# A nanobody against a DUF4440 domain-containing protein

The target was a DUF4440 domain-containing protein from Actinomycetota.

Target sequence: MTDELLALEHAGWKSLCDGTGDEFYGGVMTDDAVMVLANGMVMDRETVTAALGQSPPWARYEIADVRLVPIGRDTAALVYTGTGWRDGDDQPFVGAMSSVYHRTGDRWKLALYQQSAKS

Starting nanobody, numbered sequentially along the chain: EVQLLESGGGEVQPGGSLRLSCAASGFTFKSYLLHWYRQAPGKQREWVSTIFPKGLTVYASSVKGRFTISRDNAKNTLYLQMSSLRAEDTAVYYCAKSASDNVLFNGFLYWGQGTLVTVKP

Co-folded model of the target and the binder:
């Protein structure tokens, strides 16, 4: 479970680095999934995919401090520290992330993404 | 230095319209997400709307269909056209800029001074 969800989280960050995040999140988000950003924005799947089509890519990323929060047999949250770097910047963007995954059949999908600001 | 200056607030009757403007300087205006927030008396500041560099717009459910966010990159100006105004729209309205140009990791926000909109009971 943890290895599968962490692989999905890595695939998501890689898609943000290579400019294919709109395709990745369009495929992995459930129909009614939302992303809740630290700035108060709440975006549904359609809005996320449109927004990512306009977003410049990260140069690289890191995932650290990974914790699995089991909720049920087919539902769990992955909690971690996410770091992203832009080209030419020495200072990364750092956030505390929660990704809630739900499995239908053999496929894990992202149901909720919550970003917390690093204080 | 990032500067954001709102204008266009005032008193209006219910059902009325106002257009807010935000003059921006100190950054590459066209490259960033721009936002409107508002703060009603005694309440926390709340997100109203966002416009992306290439024109995608997103609205809070409470204003969708009544408010229109827009930008003029040649004038470095953000707008909020407010229509069908209600008493609950009474607030100080703030222009805001994300520190980051990444749409999922916005980071710290730069704020304007605010402009007061009063919708009479």
């Amino acid at each position: 479970m943890t290895d599968e969800l962490l692989a999905l989280e890595h695939a998501g960050w890689k898609s943000l680095c290579d400019g294919t995040g709109d395709e990745f999140y369009g495929g992995v988000m459930t129909d009614d999934a939302v992303m809740v950003l630290a700035n108060g924005m709440v975006m549904d799947r359609e809005t996320v995919t449109a927004a990512l089509g306009q977003s410049p890519p990260w140069a690289r990323y890191e995932i650290a401090d990974v914790r699995l929060v089991p909720i049920g047999r087919d539902t769990a949250a992955l909690v971690y520290t996410g770091t992203g770097w832009r080209d030419g910047d020495d200072q990364p963007f750092v956030g505390a992330m929660s990704s809630v995954y739900h499995r239908t059949g053999d496929r894990w999908k992202l149901a909720l993404y919550q970003q917390s600001a690093k204080s | 230095e990032v500067q954001l200056l709102e204008s266009g607030g005032g008193e209006v009757q219910p059902g009325g319209s106002l257009r807010l403007s935000c003059a921006a300087s100190g950054f590459t205006f066209k490259s960033y997400l721009l936002h409107w927030y508002r703060q009603a008396p005694g309440k926390q500041r709340e997100w109203v709307s966002t416009i992306f560099p290439k024109g995608l717009t997103v609205y809070a459910s409470s204003v969708k269909g009544r408010f229109t966010i827009s930008r003029d990159n040649a004038k470095n100006t953000l707008y909020l056209q407010m229509s069908s105004l209600r008493a609950e729209d009474t607030a100080v309205y703030y222009c805001a800029k994300s520190a980051s140009d990444n749409v999922l990791f916005n980071g710290f926000l730069y704020w304007g001074q605010g402009t007061l909109v009063t919708v009479k009971p």

All structures and outcomes were computed rather than measured, so each effect on binding is a prediction.

## The CDR3 loop and its edge

The first candidate was Leu109Met, in the binder's CDR3 loop, where the leucine only grazed target Asn39. The predicted binding call was no change, and the starting design remained the baseline, the best design so far. Methionine grazed the same residue. Binder Asn106 lost its hydrogen bond to target Asn39, and binder Val58 shifted from target Thr47 to Met41. A position so lightly engaged probably had little reason to prefer either hydrophobic side chain.

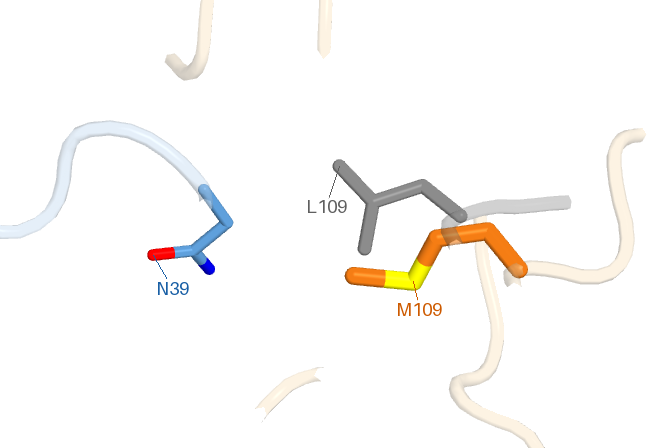
Leu109Met beside target Asn39, with the old side chain in gray, the new one in orange and the target in blue. Each close-up shows one of several predicted models, with close polar atoms joined by dashes; the text follows the consensus of the predictions, so the two can differ.

Leu104Ile altered a leucine that nestled among target Leu16, Met35, Leu37 and Leu52 and hydrogen-bonded through its backbone to Gln115. The modelled affinity held steady, and the swap was not kept. Isoleucine retained the backbone bond but packed only against target Leu52, and binder Asn106 again lost its hydrogen bond. This hydrophobic pocket apparently tolerated a change in branching.

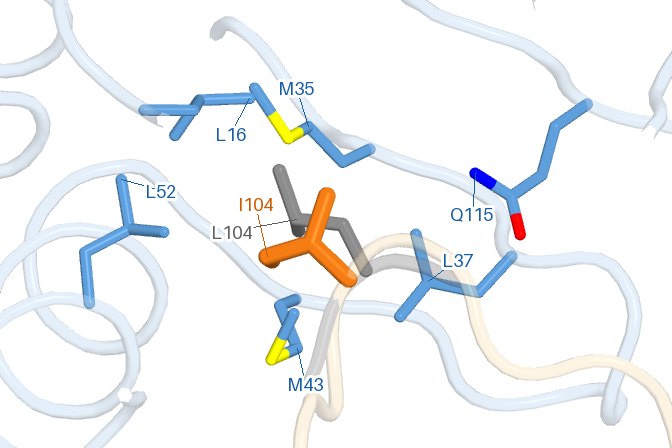
Leu104Ile among target Leu16, Met35, Leu37, Leu52 and Gln115.

## The surface from target Met41 to Ser55

Thr50Phe put an aromatic ring in CDR2, where threonine had rested against target Met41. In predicted binding, it was a step backward from the baseline. The complex could not be modelled reliably, so the ring's contacts were unknown, though it may have been too bulky for the space.

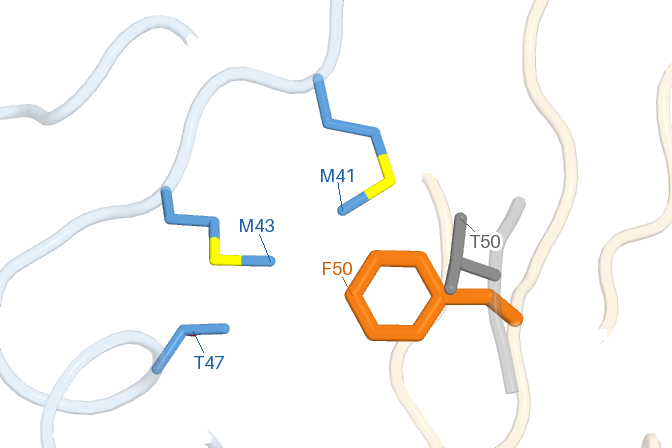
Thr50Phe near target Met41, Met43 and Thr47.

Lys54Gly removed the side chain of a CDR2 lysine that lay against target Gln54 and made a backbone hydrogen bond to it. The computed call was no change, and lysine stayed. Glycine gave up the packing but kept the bond, suggesting that the lysine side chain contributed little.

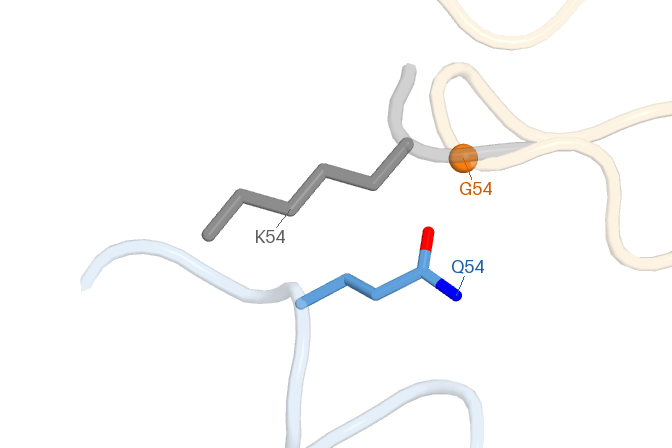
Lys54Gly beside target Gln54.

Val103Ile enlarged a CDR3 residue that touched target Ala51 and Ser55. The expected affinity stayed level, leaving the baseline in place. Isoleucine kept both partners and also reached target Leu37, Met41 and Met43. The contacts did not explain why this wider hydrophobic reach brought no benefit.

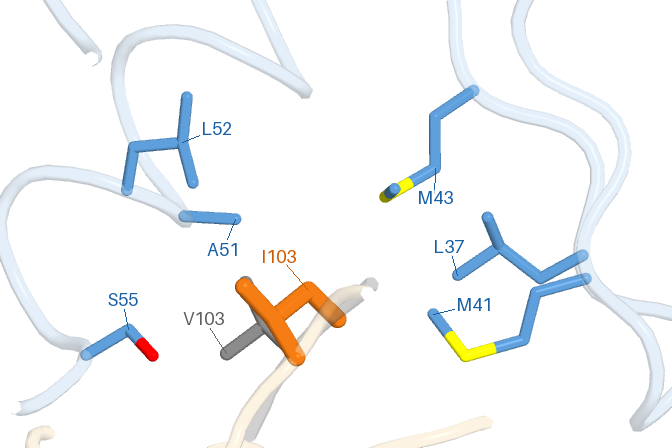
Val103Ile among target Leu37, Met41, Met43, Ala51 and Ser55.

## Across CDR2 and CDR3

The next candidate was Leu56Thr/Ser100Thr/Val103Lys/Asn106His. In the baseline, binder Leu56 covered target Ala50 and Ala51, Ser100 brushed target Arg86, Val103 met target Ala51 and Ser55, and Asn106 bonded to target Asn39. In modelled binding, the combination fell behind the baseline, and it yielded no trustworthy arrangement of the chains. Polar and charged groups may have been poor partners for the target's alanines, but no swap could be singled out.

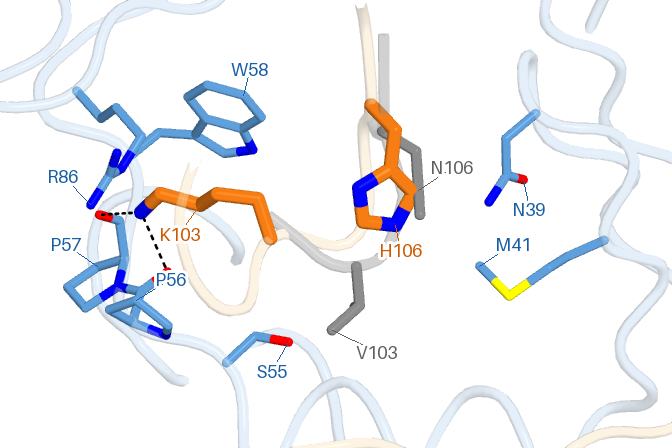
Val103Lys and Asn106His with target Asn39, Met41, Ser55, Trp58 and Arg86.

Thr50Ser/Phe52Ser/Asp101Leu/Leu109Tyr also spanned both loops. Binder Thr50 and Phe52 had shared target Met41, with the ring also touching Ala51. Binder Asp101 had leaned on target Pro56 and formed a salt bridge with Arg86, while Leu109 skimmed target Asn39. The predicted call was a loss, and the candidate was dropped. Its geometry was uncertain, but leucine cannot form a salt bridge and serines offer little hydrophobic surface, so either factor might have contributed.

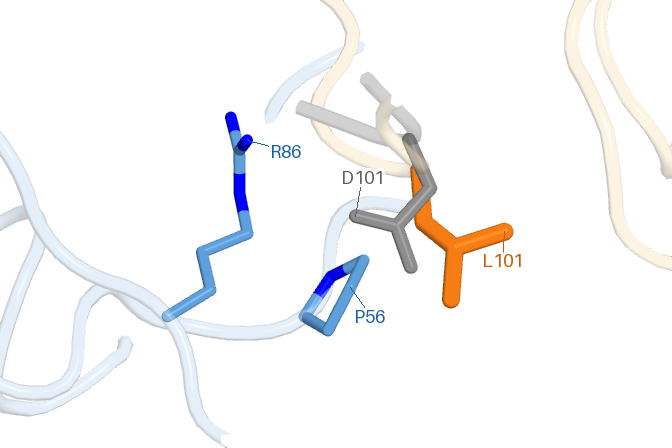
Asp101Leu beside target Pro56 and Arg86.

Phe52Ser/Leu56Ile/Asp101Gly/Asn106Tyr replaced the hydrophobic pair over target Met41, Ala50 and Ala51, along with the polar partners of target Arg86 and Asn39. The computed affinity declined sharply, and the baseline stood. No dependable structure emerged. Losing the salt bridge together with hydrophobic cover was again a plausible cause, although the individual effects could not be separated.

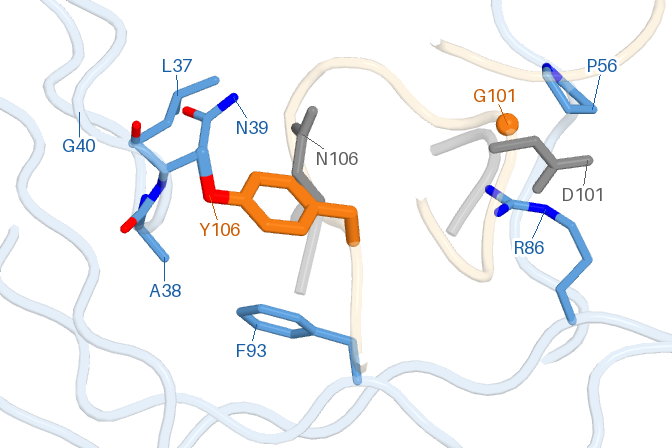
Asn106Tyr and Asp101Gly with target Ala38, Asn39, Pro56, Arg86 and Phe93.

Thr50Phe/Asp101Asn/Leu104Val/Gly107Trp changed the threonine on target Met41, the aspartate paired with target Arg86, the leucine in the hydrophobic pocket and a glycine just within reach of target Phe93. For predicted binding, this was a setback, and it was not adopted. The new contacts could not be assigned. Thr50Phe had already been unfavorable alone, and the lost charge or the bulky tryptophan may have mattered too.

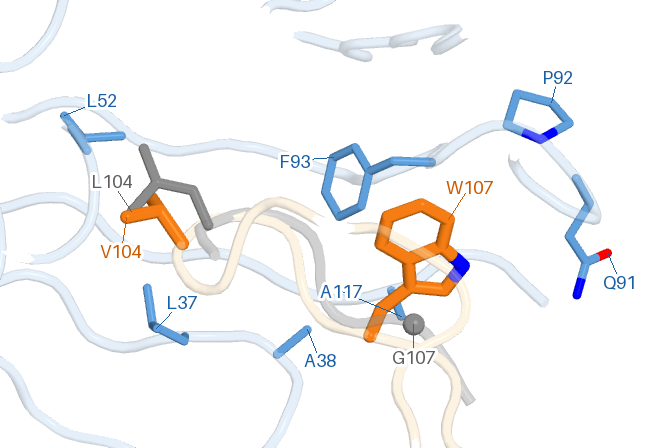
Leu104Val and Gly107Trp with target Leu37, Ala38, Leu52, Phe93 and Ala117.

## The hydrophobic pocket around target Leu16

Leu104Val, on its own, shortened the side chain that sat among target Leu16, Met35, Leu37 and Leu52. The modelled call was no change, so leucine was retained. Valine made only glancing contact with target Leu16, Leu37 and Gln115, and the backbone hydrogen bond was gone. Together with the isoleucine result, this suggested that a snug fit here was not decisive in the starting design.

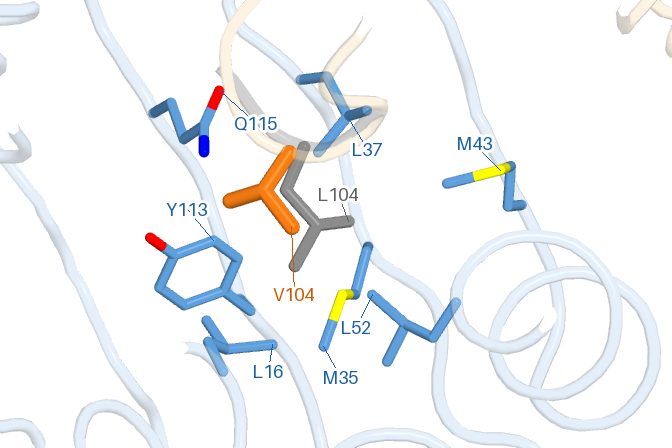
Leu104Val among target Leu16, Met35, Leu37, Leu52 and Gln115.

Phe105Gly removed the neighboring CDR3 ring, which had pressed against target Trp13, Leu16, Trp58, Phe93, Met97 and Gln115. The predicted affinity improved greatly, and this candidate became the baseline. Glycine merely brushed target Trp58 and Phe93. Around it, binder Asn102 gained packing against target Arg86 and binder Leu109 against target Asn39, while binder Val58 moved from target Thr47 to Met41 and binder Asn106 lost its hydrogen bond.

The new contacts hardly accounted for so large a gain. The ring may have crowded the site despite its many neighbors, or glycine may have let the loop adopt a less strained shape.

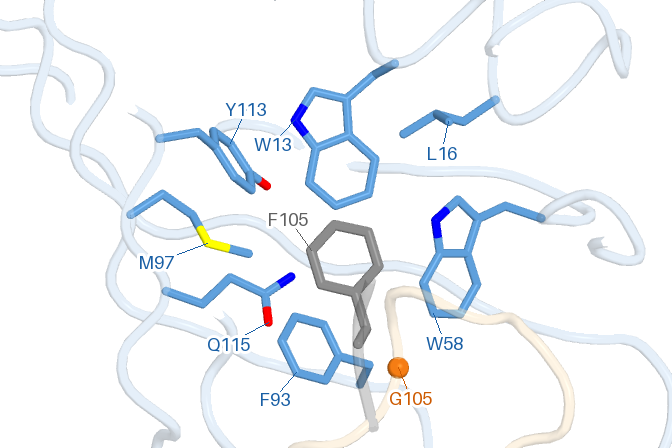
Phe105Gly among target Trp13, Leu16, Trp58, Phe93, Met97 and Gln115.

## CDR2 against target Met41, Thr47 and Ala51

Val58Ile added a carbon to the CDR2 valine that now rested on target Met41. In computed binding, it was a step back from the baseline, and valine stayed. Isoleucine touched target Met41, Met43 and Thr47, but binder Val103 lost its packing against target Leu52. In this setting, extra bulk under CDR2 may have disturbed the seating of CDR3.

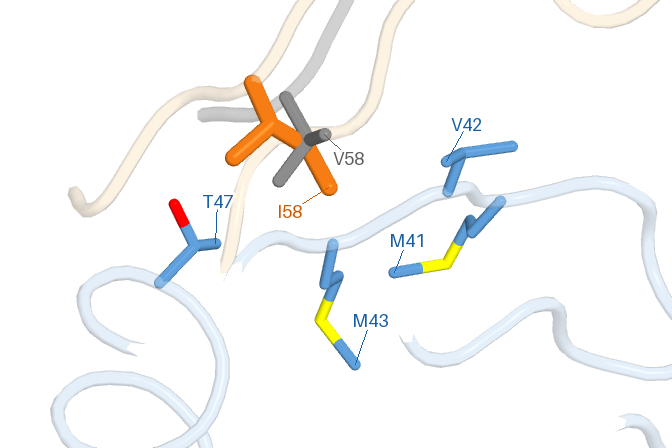
Val58Ile beside target Met41, Val42, Met43 and Thr47.

Phe52Leu exchanged the binder's ring over target Met41 and Ala51 for a smaller aliphatic group. The predicted call was a gain, and the swap joined Phe105Gly in the baseline. Leucine kept the contact with target Ala51 and released Met41, while binder Val58 regained target Thr47. A slimmer side chain that remained hydrophobic probably let CDR2 settle more comfortably on the target helix.

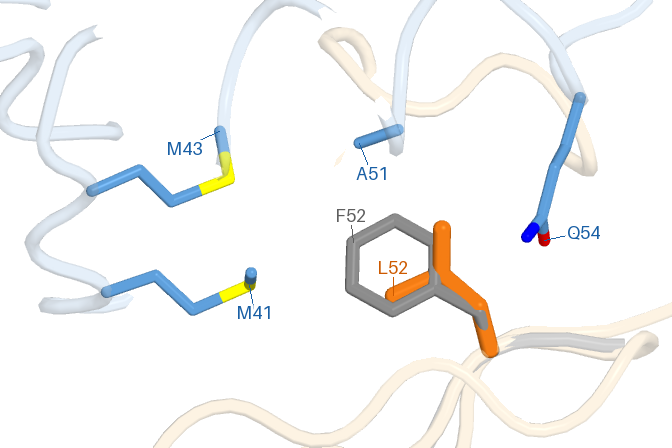
Phe52Leu near target Met41, Met43, Ala51 and Gln54.

## Around target Gln54, Trp58 and Phe93

Lys54Arg/Val58Ile/Asn102His/Gly107Pro came next. In CDR2, Lys54 had lain against target Gln54 and Val58 against target Thr47. In CDR3, Asn102 had touched target Trp58 and Arg86 and bonded to the backbone of Pro56, while Gly107 scarcely reached target Ala38, Phe93 and Ala117. The modelled affinity improved, and all four swaps entered the baseline.

Arginine stayed on target Gln54 and added a hydrogen bond to the backbone of Gly53. Histidine kept the asparagine's partners and added target Ser55, and proline fitted against target Ala38, Asn39, Phe93 and Ala117. Elsewhere, binder Leu56 gained a backbone bond to target Gln54, Val103 traded packing on target Ser55 for Met43, and Leu104 reached target Met35. Target Asn39 lost a hydrogen bond from binder Tyr37 and packing from binder Asn106.

Proline may have filled a gap and stiffened the loop, and arginine's bond may have helped, but neither was tested alone. Isoleucine, unfavorable earlier, now touched only target Thr47, so its cost may have been relieved or simply outweighed.

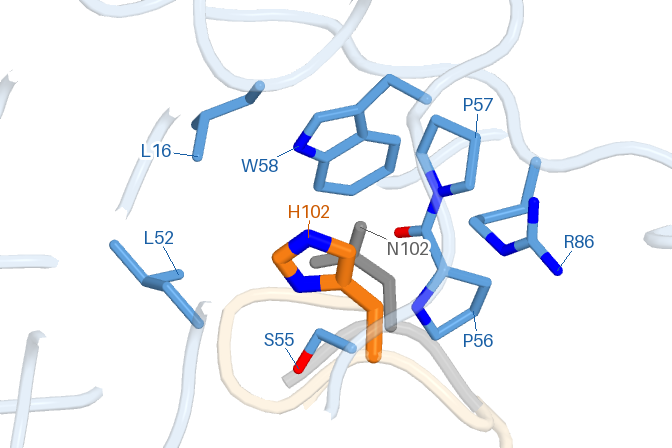
Asn102His with target Ser55, Pro56, Trp58 and Arg86.

Arg54Lys/Asp101Lys/Gly105Leu/Pro107Gly replaced the arginine bonded to target Gly53, the aspartate paired with target Arg86, the glycine near target Trp58 and the proline against target Ala38 and Phe93. In predicted binding, it fell far below the baseline and was discarded. Binder Lys54 touched only target Gln54, and Lys101 grazed target Ser55 and Pro56 with no salt bridge. Binder Leu105 pressed on target Trp58, Gly84 and Phe93, whereas Gly107 barely met Phe93. Binder Leu56 also lost its backbone bond. A positive charge near target Arg86, renewed bulk at position 105 and the loss of proline's packing could all have contributed.

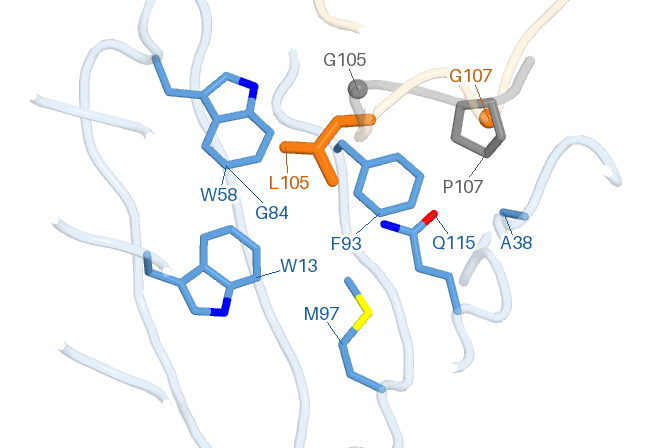
Gly105Leu and Pro107Gly with target Ala38, Trp58, Gly84 and Phe93.

Leu52Ile/Leu56Phe/Ile58Pro/Gly105Ser altered the CDR2 residues lying along target Thr47, Ala50 and Ala51, plus the glycine that skimmed target Trp58, Phe93 and Gln115. The computed call was a large loss, and the baseline was unchanged. Binder Ile52 still met target Ala51, and Phe56 spread over target Thr47, Ala50, Ala51 and Gln54. Binder Pro58 made only faint contact with target Met41 and Thr47, and Ser105 leaned on target Trp58. Binder Gly55 gained a backbone bond to target Gln54, but Val103 lost one to target Ser55 and Leu104 left target Met35. Proline may have distorted CDR2, or the larger side chains may have displaced CDR3, but the cause was not isolated.

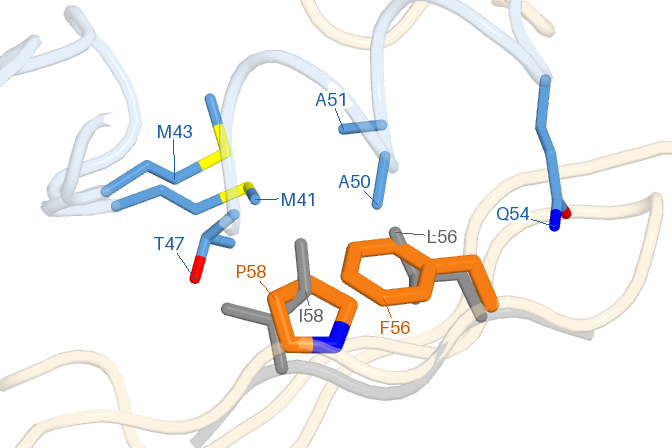
Leu56Phe and Ile58Pro along target Met41, Thr47, Ala50, Ala51 and Gln54.

## The whole interface

The best design overall carried Phe52Leu/Lys54Arg/Val58Ile/Asn102His/Phe105Gly/Gly107Pro. It was predicted to bind far better than the starting nanobody, and its interface was modelled with confidence.

Final sequence: EVQLLESGGGEVQPGGSLRLSCAASGFTFKSYLLHWYRQAPGKQREWVSTILPRGLTIYASSVKGRFTISRDNAKNTLYLQMSSLRAEDTAVYYCAKSASDHVLGNPFLYWGQGTLVTVKP

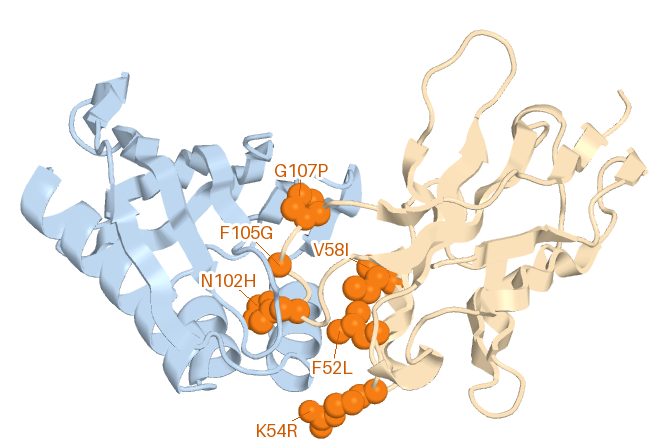
The final complex, with the target in pale blue, the binder in pale orange and the side chains that differ from the start as orange spheres.

In CDR3, the predictions most clearly favored glycine over phenylalanine at binder position 105. The favored loop kept an acidic Asp101 opposite target Arg86, and aliphatic residues at 103 and 104 that combined hydrophobic packing with backbone bonds to target Ser55 and Gln115. Binder His102 and Pro107, like Arg54 and Ile58 in CDR2, were supported only as a group.

Along the target's methionines and adjoining helix, the predictions favored side chains of modest size: a small Thr50 and leucines at binder positions 52 and 56. Framework Tyr37 and Trp47, never varied, completed the interface against target Asn39, Gly40 and Met41. The models argued against phenylalanine at binder positions 50, 52 and 105 and, less directly, against combinations that removed the charge at 101 or made the hydrophobic CDR2 face polar. Fit appeared to matter more than bulk, since a side chain that touched more of this target often left predicted binding unchanged or weaker.